Client: What surface of the target does the binder cover?

Consultant: The target is a DUF1493 family protein from an unclassified Comamonas. The modelled site spans helices and loops, mixing acidic side chains with aliphatic and aromatic ones. All structures, and every verdict on whether binding rises, falls or holds, come from computation rather than measurement.

Client: The target sequence is: MNKDTNNISFEVRDCLKKCGVSNRLIKNCTRKTRLLHDLNIYGDVAESLIEMLEKDHGVNILYFDFQKYFPEEFFGENLIGKILFRIVPFTIMIEKRKSKYNPLTLIQIENAIKNKFLT

The starting nanobody, numbered sequentially along its chain, is: QVQLVESGGGLVQAGGSLRLSCAASGATSILKSMTWFRQAPGKEREFVAAVRLSSGTTTYLPSVKGRFTISRDNAKNTVYLQMSSLKPEDTAVYYCGGNKRLFYHKASSIDYWGQGTQVTVSS

Computed backbone of the complex, before any changes:
């Protein structure tokens, strides 16, 4: 059984670094680490990461469905969000909103760089 | 809010060329991308081409790649679709779309639409 999931490529680590992920967090990442669910990458940062795959690594992102994986804005300042925050603990609200989105893992990013295609 | 106005459509013979324009007005600084879609009679709106306004990166429907060119004039907030080697199957209403996000391949994801301009390619 393969238990070693800490080997992520230099290219993936470099992408995370350019998106502002600390070296400490990058060292703790595995191939199963999820961009939104584990690293809280979403919104403009997530768009920048995906654009970087195209710009720096030649990845075809034409058919990538961004909204399948990332919220545009994680917490809106709407009234409903404020009411739920008073009733339900903040951590539970965050996890519930994240569950609406498909995970996008570091191995998927590594494979996209190798295959030059991300969907 | 953003308003988009297409122009440049018309009737053209197969093998001919047309240049479509899409002029954007209003709060245009919120746009990250501009897109062309087309809709043939009885069909869904189909992605044709897009440009990312920050990088200038362009993307094309495979069937039009090499025949169509999307470009922009940053100073005028205008995007163009140069269509060459036109075929009867290119006949459609062409719509300009504007999006506050970079990823816009589905019609349901477009934030602002123009009214459309008819392109008819005769054999």
């Amino acid at each position: 059984m393969n238990k070693d999931t800490n080997n992520i490529s230099f290219e993936v680590r470099d992408c995370l670094k350019k998106c502002g992920v600390s070296n400490r967090l990058i060292k703790n990442c595995t191939r199963k680490t999820r961009l939104l669910h584990d690293l809280n990458i979403y919104g403009d940062v997530a768009e920048s990461l995906i654009e970087m795959l195209e710009k720096d690594h030649g990845v075809n992102i034409l058919y990538f469905d961004f909204q399948k994986y990332f919220p545009e804005e994680f917490f809106g300042e709407n009234l409903i969000g404020k009411i739920l925050f008073r009733i339900v603990p903040f951590t539970i609200m965050i996890e519930k909103r994240k569950s609406k989105y498909n995970p996008l893992t570091l191995i998927q990013i590594e494979n996209a760089i190798k295959n030059k295609f991300l969907t | 809010q953003v308003q988009l106005v297409e122009s440049g459509g018309g009737l053209v013979q197969a093998g001919g060329s047309l240049r479509l324009s899409c002029a954007a007005s209003g709060a245009t600084s919120i746009l990250k991308s501009m897109t062309w879609f087309r809709q043939a009679p009885g069909k869904e709106r189909e992605f044709v081409a897009a440009v990312r306004l920050s990088s200038g990166t362009t993307t094309y429907l495979p069937s039009v790649k090499g025949r169509f060119t999307i470009s922009r004039d940053n100073a005028k907030n205008t995007v163009y679709l140069q269509m060459s080697s036109l075929k009867p199957e290119d006949t459609a209403v062409y719509y300009c779309g504007g999006n506050k996000r970079l990823f816009y391949h589905k019609a349901s994801s477009i934030d602002y639409w123009g009214q459309g301009t008819q392109v008819t390619v005769s054999s």

The first trial is S55T in the binder's CDR2, where Ser55 has no assignable contacts because the starting pose is uncertain. Which is predicted to bind more tightly, variant or parent?

Consultant: Neither; they look equivalent. The extra methyl leaves the pose unresolved.

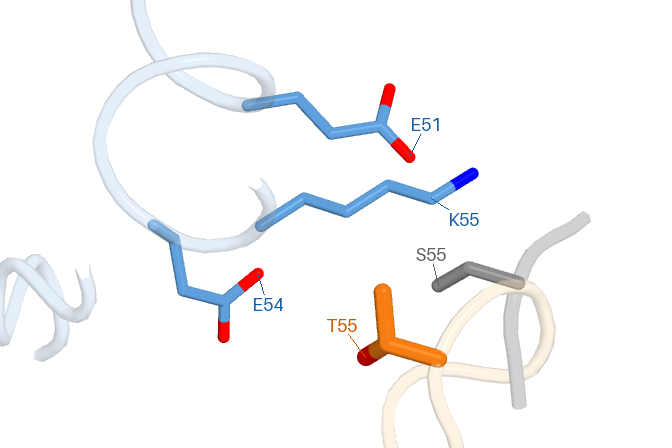
S55T near target Glu51, Glu54 and Lys55, with the old side chain gray, the new one orange and target residues blue. Throughout, dashed lines are the polar contacts of just the one model drawn; some don't hold up in repeat predictions, and the text doesn't count them.

Client: What happens to predicted affinity with S54R in CDR2 plus F103L in CDR3, neither yet reliably placed?

Consultant: It holds steady. Without a dependable pose, that says little about either position.

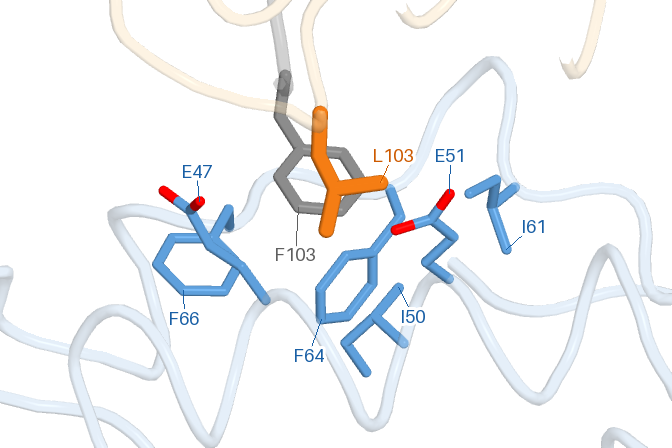
F103L near target Glu47, Ile50, Phe64 and Phe66.

Client: Can K32R, replacing a CDR1 lysine whose contacts are also uncertain, out-bind the parent?

Consultant: No, it is predicted to tie. The charge is conserved and the pose remains doubtful.

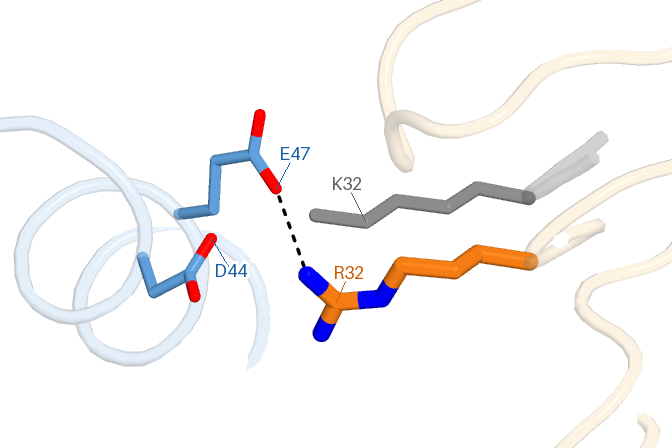
K32R near target Asp44 and Glu47.

Client: Is S54R with L102I in CDR3 tolerated? Neither Ser54 nor Leu102 has a known partner.

Consultant: Yes, and predicted affinity improves greatly, making this the parent. A pose emerges: Ile102 lies against target Glu47 and Glu51, with a backbone hydrogen bond to Glu47. Arg54 has no persistent contact. Isoleucine's branching near the backbone may steady the loop, though this pair cannot apportion credit.

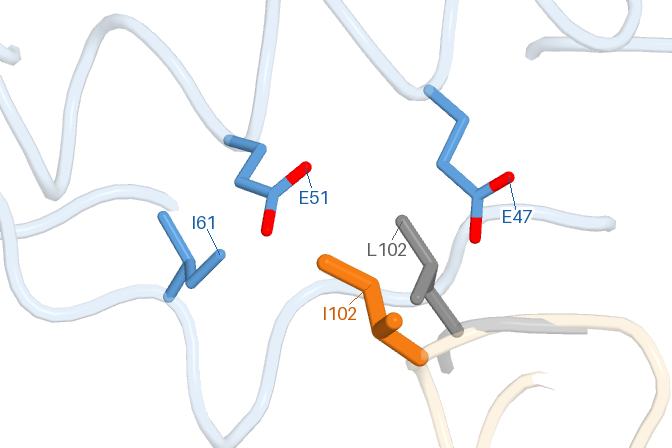
L102I near target Glu47, Glu51 and Ile61.

Client: His105 in CDR3 rests on target Leu62 and Tyr63. Is binding preserved with H105Y?

Consultant: Preserved and improved, by prediction, so it is carried forward. Tyr105 keeps those partners, and binder Lys106 now leans on target Asp65. The larger ring probably covers this hydrophobic patch better.

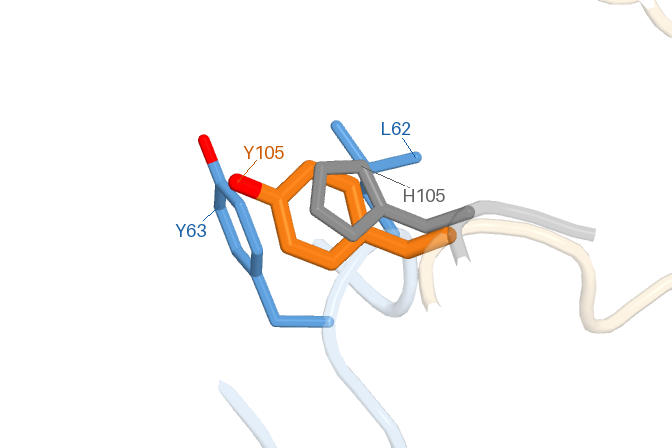
H105Y beside target Leu62 and Tyr63.

Client: Binder Ser55 has no lasting contact, while Phe103 nestles among target Glu47, Ile50, Phe64 and Phe66. Do S55T and F103Q together favour or disfavour the complex?

Consultant: They strongly disfavour it in the model, and no reliable pose survives. I suspect the polar glutamine, but both changed together.

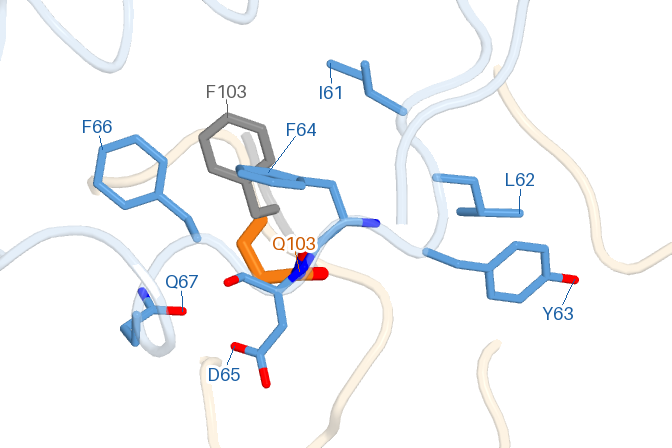
F103Q near target Phe64, Asp65 and Phe66.

Client: Take S55T alone, at that same contact-free serine. Does variant or parent bind more tightly?

Consultant: They are predicted to be equivalent, so the parent stays. Thr55 remains unengaged. Binder Arg54 gains a salt bridge to target Glu51, without evident benefit.

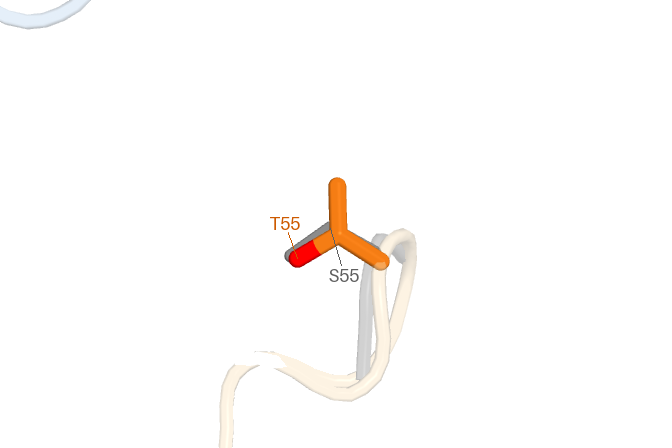
S55T, with no target residue close enough to draw.

Client: And what happens to affinity with F103Q alone, removing the ring from target Ile50, Phe64 and Phe66?

Consultant: Predicted affinity falls sharply and the pose becomes uncertain. This replacement suffices to explain the pair's loss; a flexible amide presumably cannot substitute for a ring in that largely nonpolar pocket.

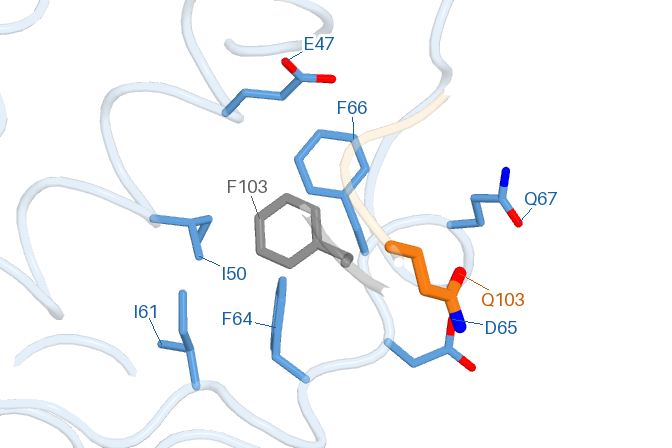
F103Q near target Ile50, Phe64 and Phe66.

Client: Can F103N, a shorter amide in that pocket, out-bind the parent?

Consultant: No, it is predicted to fall far short. Asn103 touches only target Phe66, hydrogen-bonding to its backbone. The pose shifts: binder Arg101 loses its Asp44 salt bridge and its packing against Gly43 and Glu47. New contacts, including a hydrogen bond from binder Thr59 to target Glu54, apparently cannot compensate.

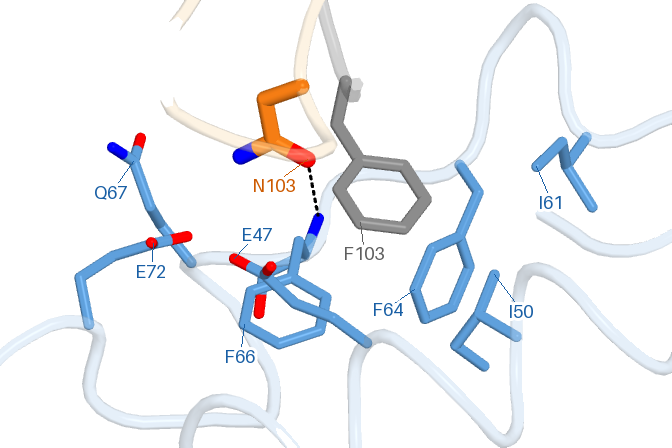
F103N near target Ile50, Phe64 and Phe66.

Client: Thr59 in CDR2 touches target Leu62, and Ile102 sits against Glu47 and Glu51. Are T59F and I102Y tolerated together?

Consultant: No, much predicted affinity is lost, along with any trustworthy pose. Either bulky ring might crowd the interface; this trial cannot say which.

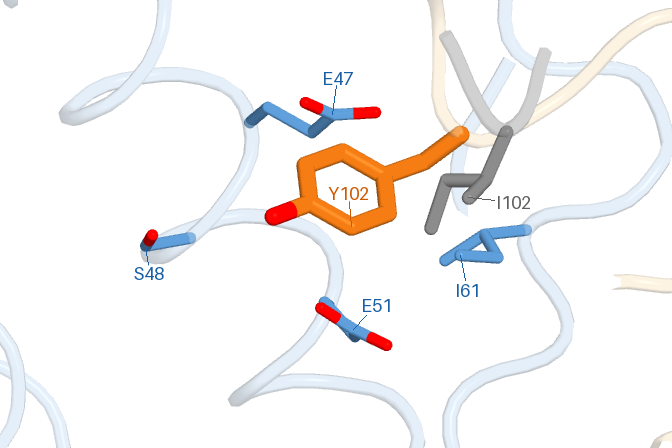
I102Y laid onto the parent's pose, near target Glu47, Ser48, Glu51 and Ile61.

Client: Ser108 in CDR3 only grazes target Gln67. Is binding preserved with S108D?

Consultant: Yes, essentially preserved in the prediction; the parent is retained. Asp108 also just brushes Gln67, probably too peripheral for its charge to matter.

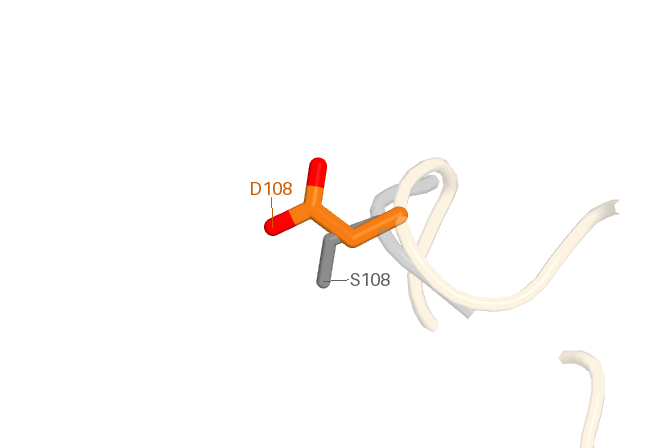
S108D, with no target residue near enough to show.

Client: Does Y105I, replacing the ring on target Leu62 and Tyr63, favour or disfavour the complex?

Consultant: The model disfavours it. Ile105 reaches both residues, but binder Lys106 no longer packs against Asp65. Since tyrosine beats both histidine and isoleucine, a broad ring seems to matter beyond simple hydrophobicity.

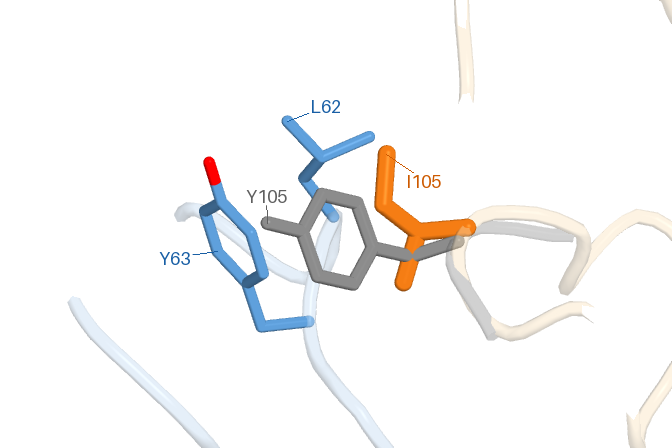
Y105I beside target Leu62 and Tyr63.

Client: F103Y adds a hydroxyl to the ring lodged among target Ile50, Phe64 and Phe66. Which binds more tightly?

Consultant: The parent, by a wide predicted margin; the variant has no settled pose. Aromaticity alone seems insufficient, perhaps because the pocket has neither room nor a partner for the hydroxyl.

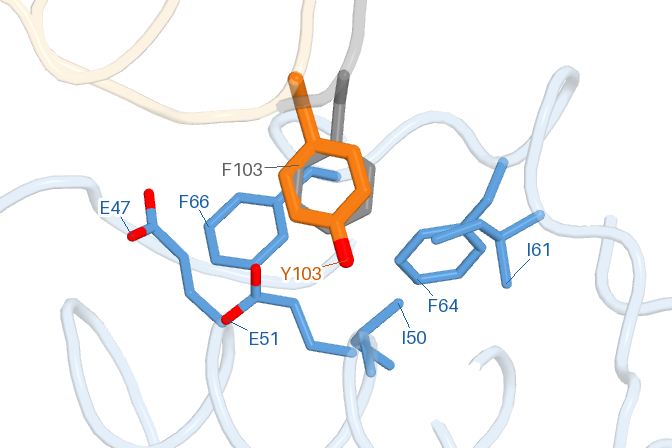
F103Y near target Glu47, Ile50, Phe64 and Phe66.

Client: What happens to affinity when I102L restores the original leucine against target Glu47 and Glu51?

Consultant: It is predicted to drop steeply, and the pose is lost even with Arg54 present. That isolates isoleucine as essential to the earlier gain. The two are isomers, so shape is the likely reason.

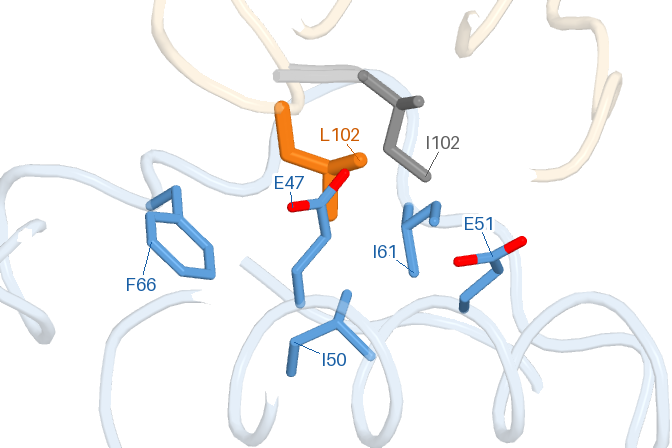
I102L near target Glu47, Ile50 and Glu51.

Client: Can S55T with Y104I out-bind the parent? Ser55 is unengaged, and Tyr104 in CDR3 lies on target Leu62.

Consultant: No, the prediction is far worse. Ile104 holds no steady contact, Ile102 loses its backbone bond to target Glu47, and Tyr105 leaves Tyr63. Thr55 gains a hydrogen bond to Glu51. As S55T alone is neutral, losing the ring probably unsettles CDR3.

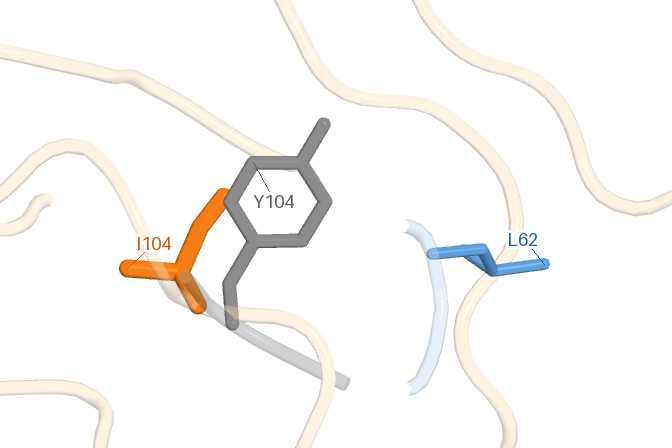
Y104I beside target Leu62.

Client: Arg52 in CDR2 forms salt bridges with target Glu51 and Glu54. Is R52N tolerated?

Consultant: No, predicted affinity drops heavily. Asn52 manages only a hydrogen bond to Glu51, and binder Lys106 loses its packing on Asp65. A short, neutral amide presumably cannot pair with both carboxylates.

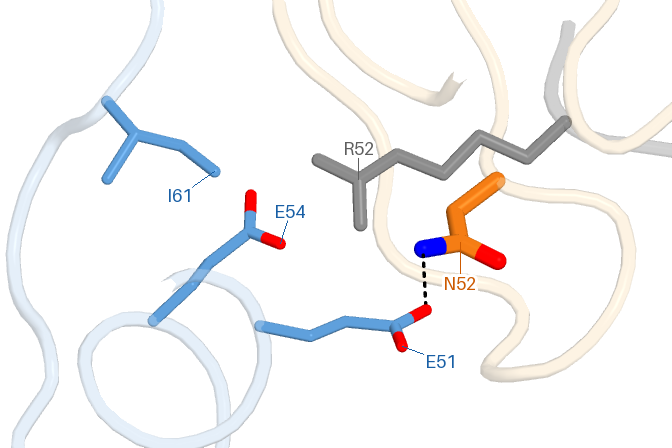
R52N near target Glu51, Glu54 and Ile61.

Client: Is binding preserved when S108F replaces the serine skimming target Gln67?

Consultant: No, the model shows it reduced. Phe108 settles against target Asp65, while binder Lys106 loses its packing there. The ring may displace a better partner for that acid.

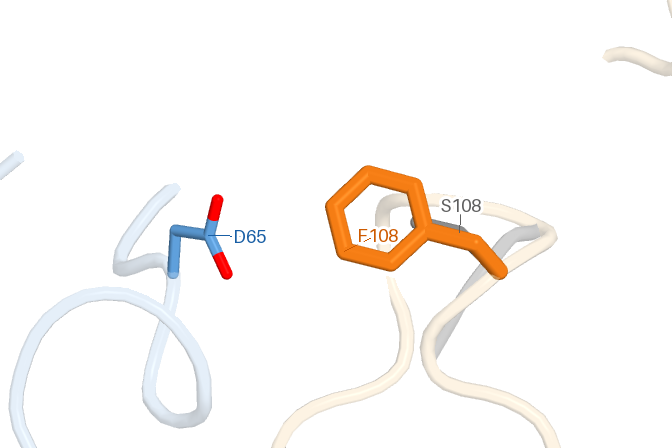
S108F beside target Asp65.

Client: R52L replaces the arginine bridging target Glu51 and Glu54, and I102L the isoleucine against Glu47 and Glu51. Is the complex favoured or disfavoured?

Consultant: Strongly disfavoured, by prediction, with no credible pose. Leucine cannot form salt bridges, but I102L alone is already very damaging, so the share due to R52L is unknown.

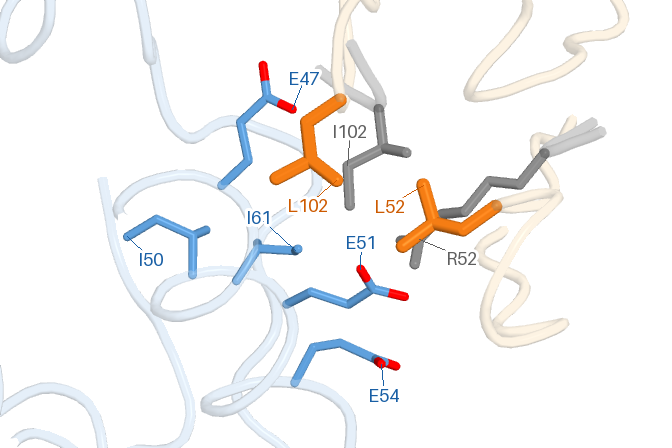
I102L and R52L near target Glu47, Glu51 and Glu54.

Client: Which design comes out best?

Consultant: The one carrying S54R, L102I and H105Y. It is predicted to bind far better than the start, with moderate confidence in its interface.

Its sequence is: QVQLVESGGGLVQAGGSLRLSCAASGATSILKSMTWFRQAPGKEREFVAAVRLRSGTTTYLPSVKGRFTISRDNAKNTVYLQMSSLKPEDTAVYYCGGNKRIFYYKASSIDYWGQGTQVTVSS

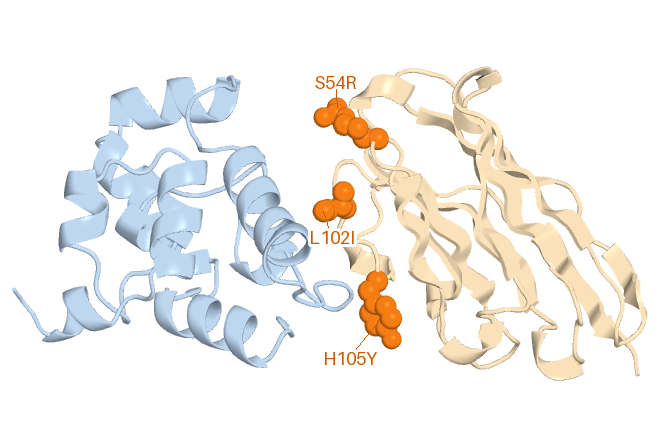
The final complex, with the target pale blue, the binder pale orange and side chains differing from the start as orange spheres.

Client: So what does this target want from a binder?

Consultant: The predictions favour a close-fitting hydrophobic CDR3 flanked by positive charges. On the binder, that means isoleucine at 102 against target Glu47 and Glu51, phenylalanine at 103 among Ile50, Phe64 and Phe66, and tyrosines at 104 and 105 over Leu62, with the latter also on Tyr63.

Binder Arg52 should keep its bridges to target Glu51 and Glu54. Binder Lys32 and Arg101 pair with Asp44 and Glu47, Arg101 also with Glu72, and Lys106 with Asp65, though their importance is inferred from contacts alone. Threonine at 55 and aspartate at 108 appear harmless.

The models argue against leucine at 102, amides or tyrosine at 103, isoleucine at 105 and probably 104, asparagine at 52, and a bulky ring at 108.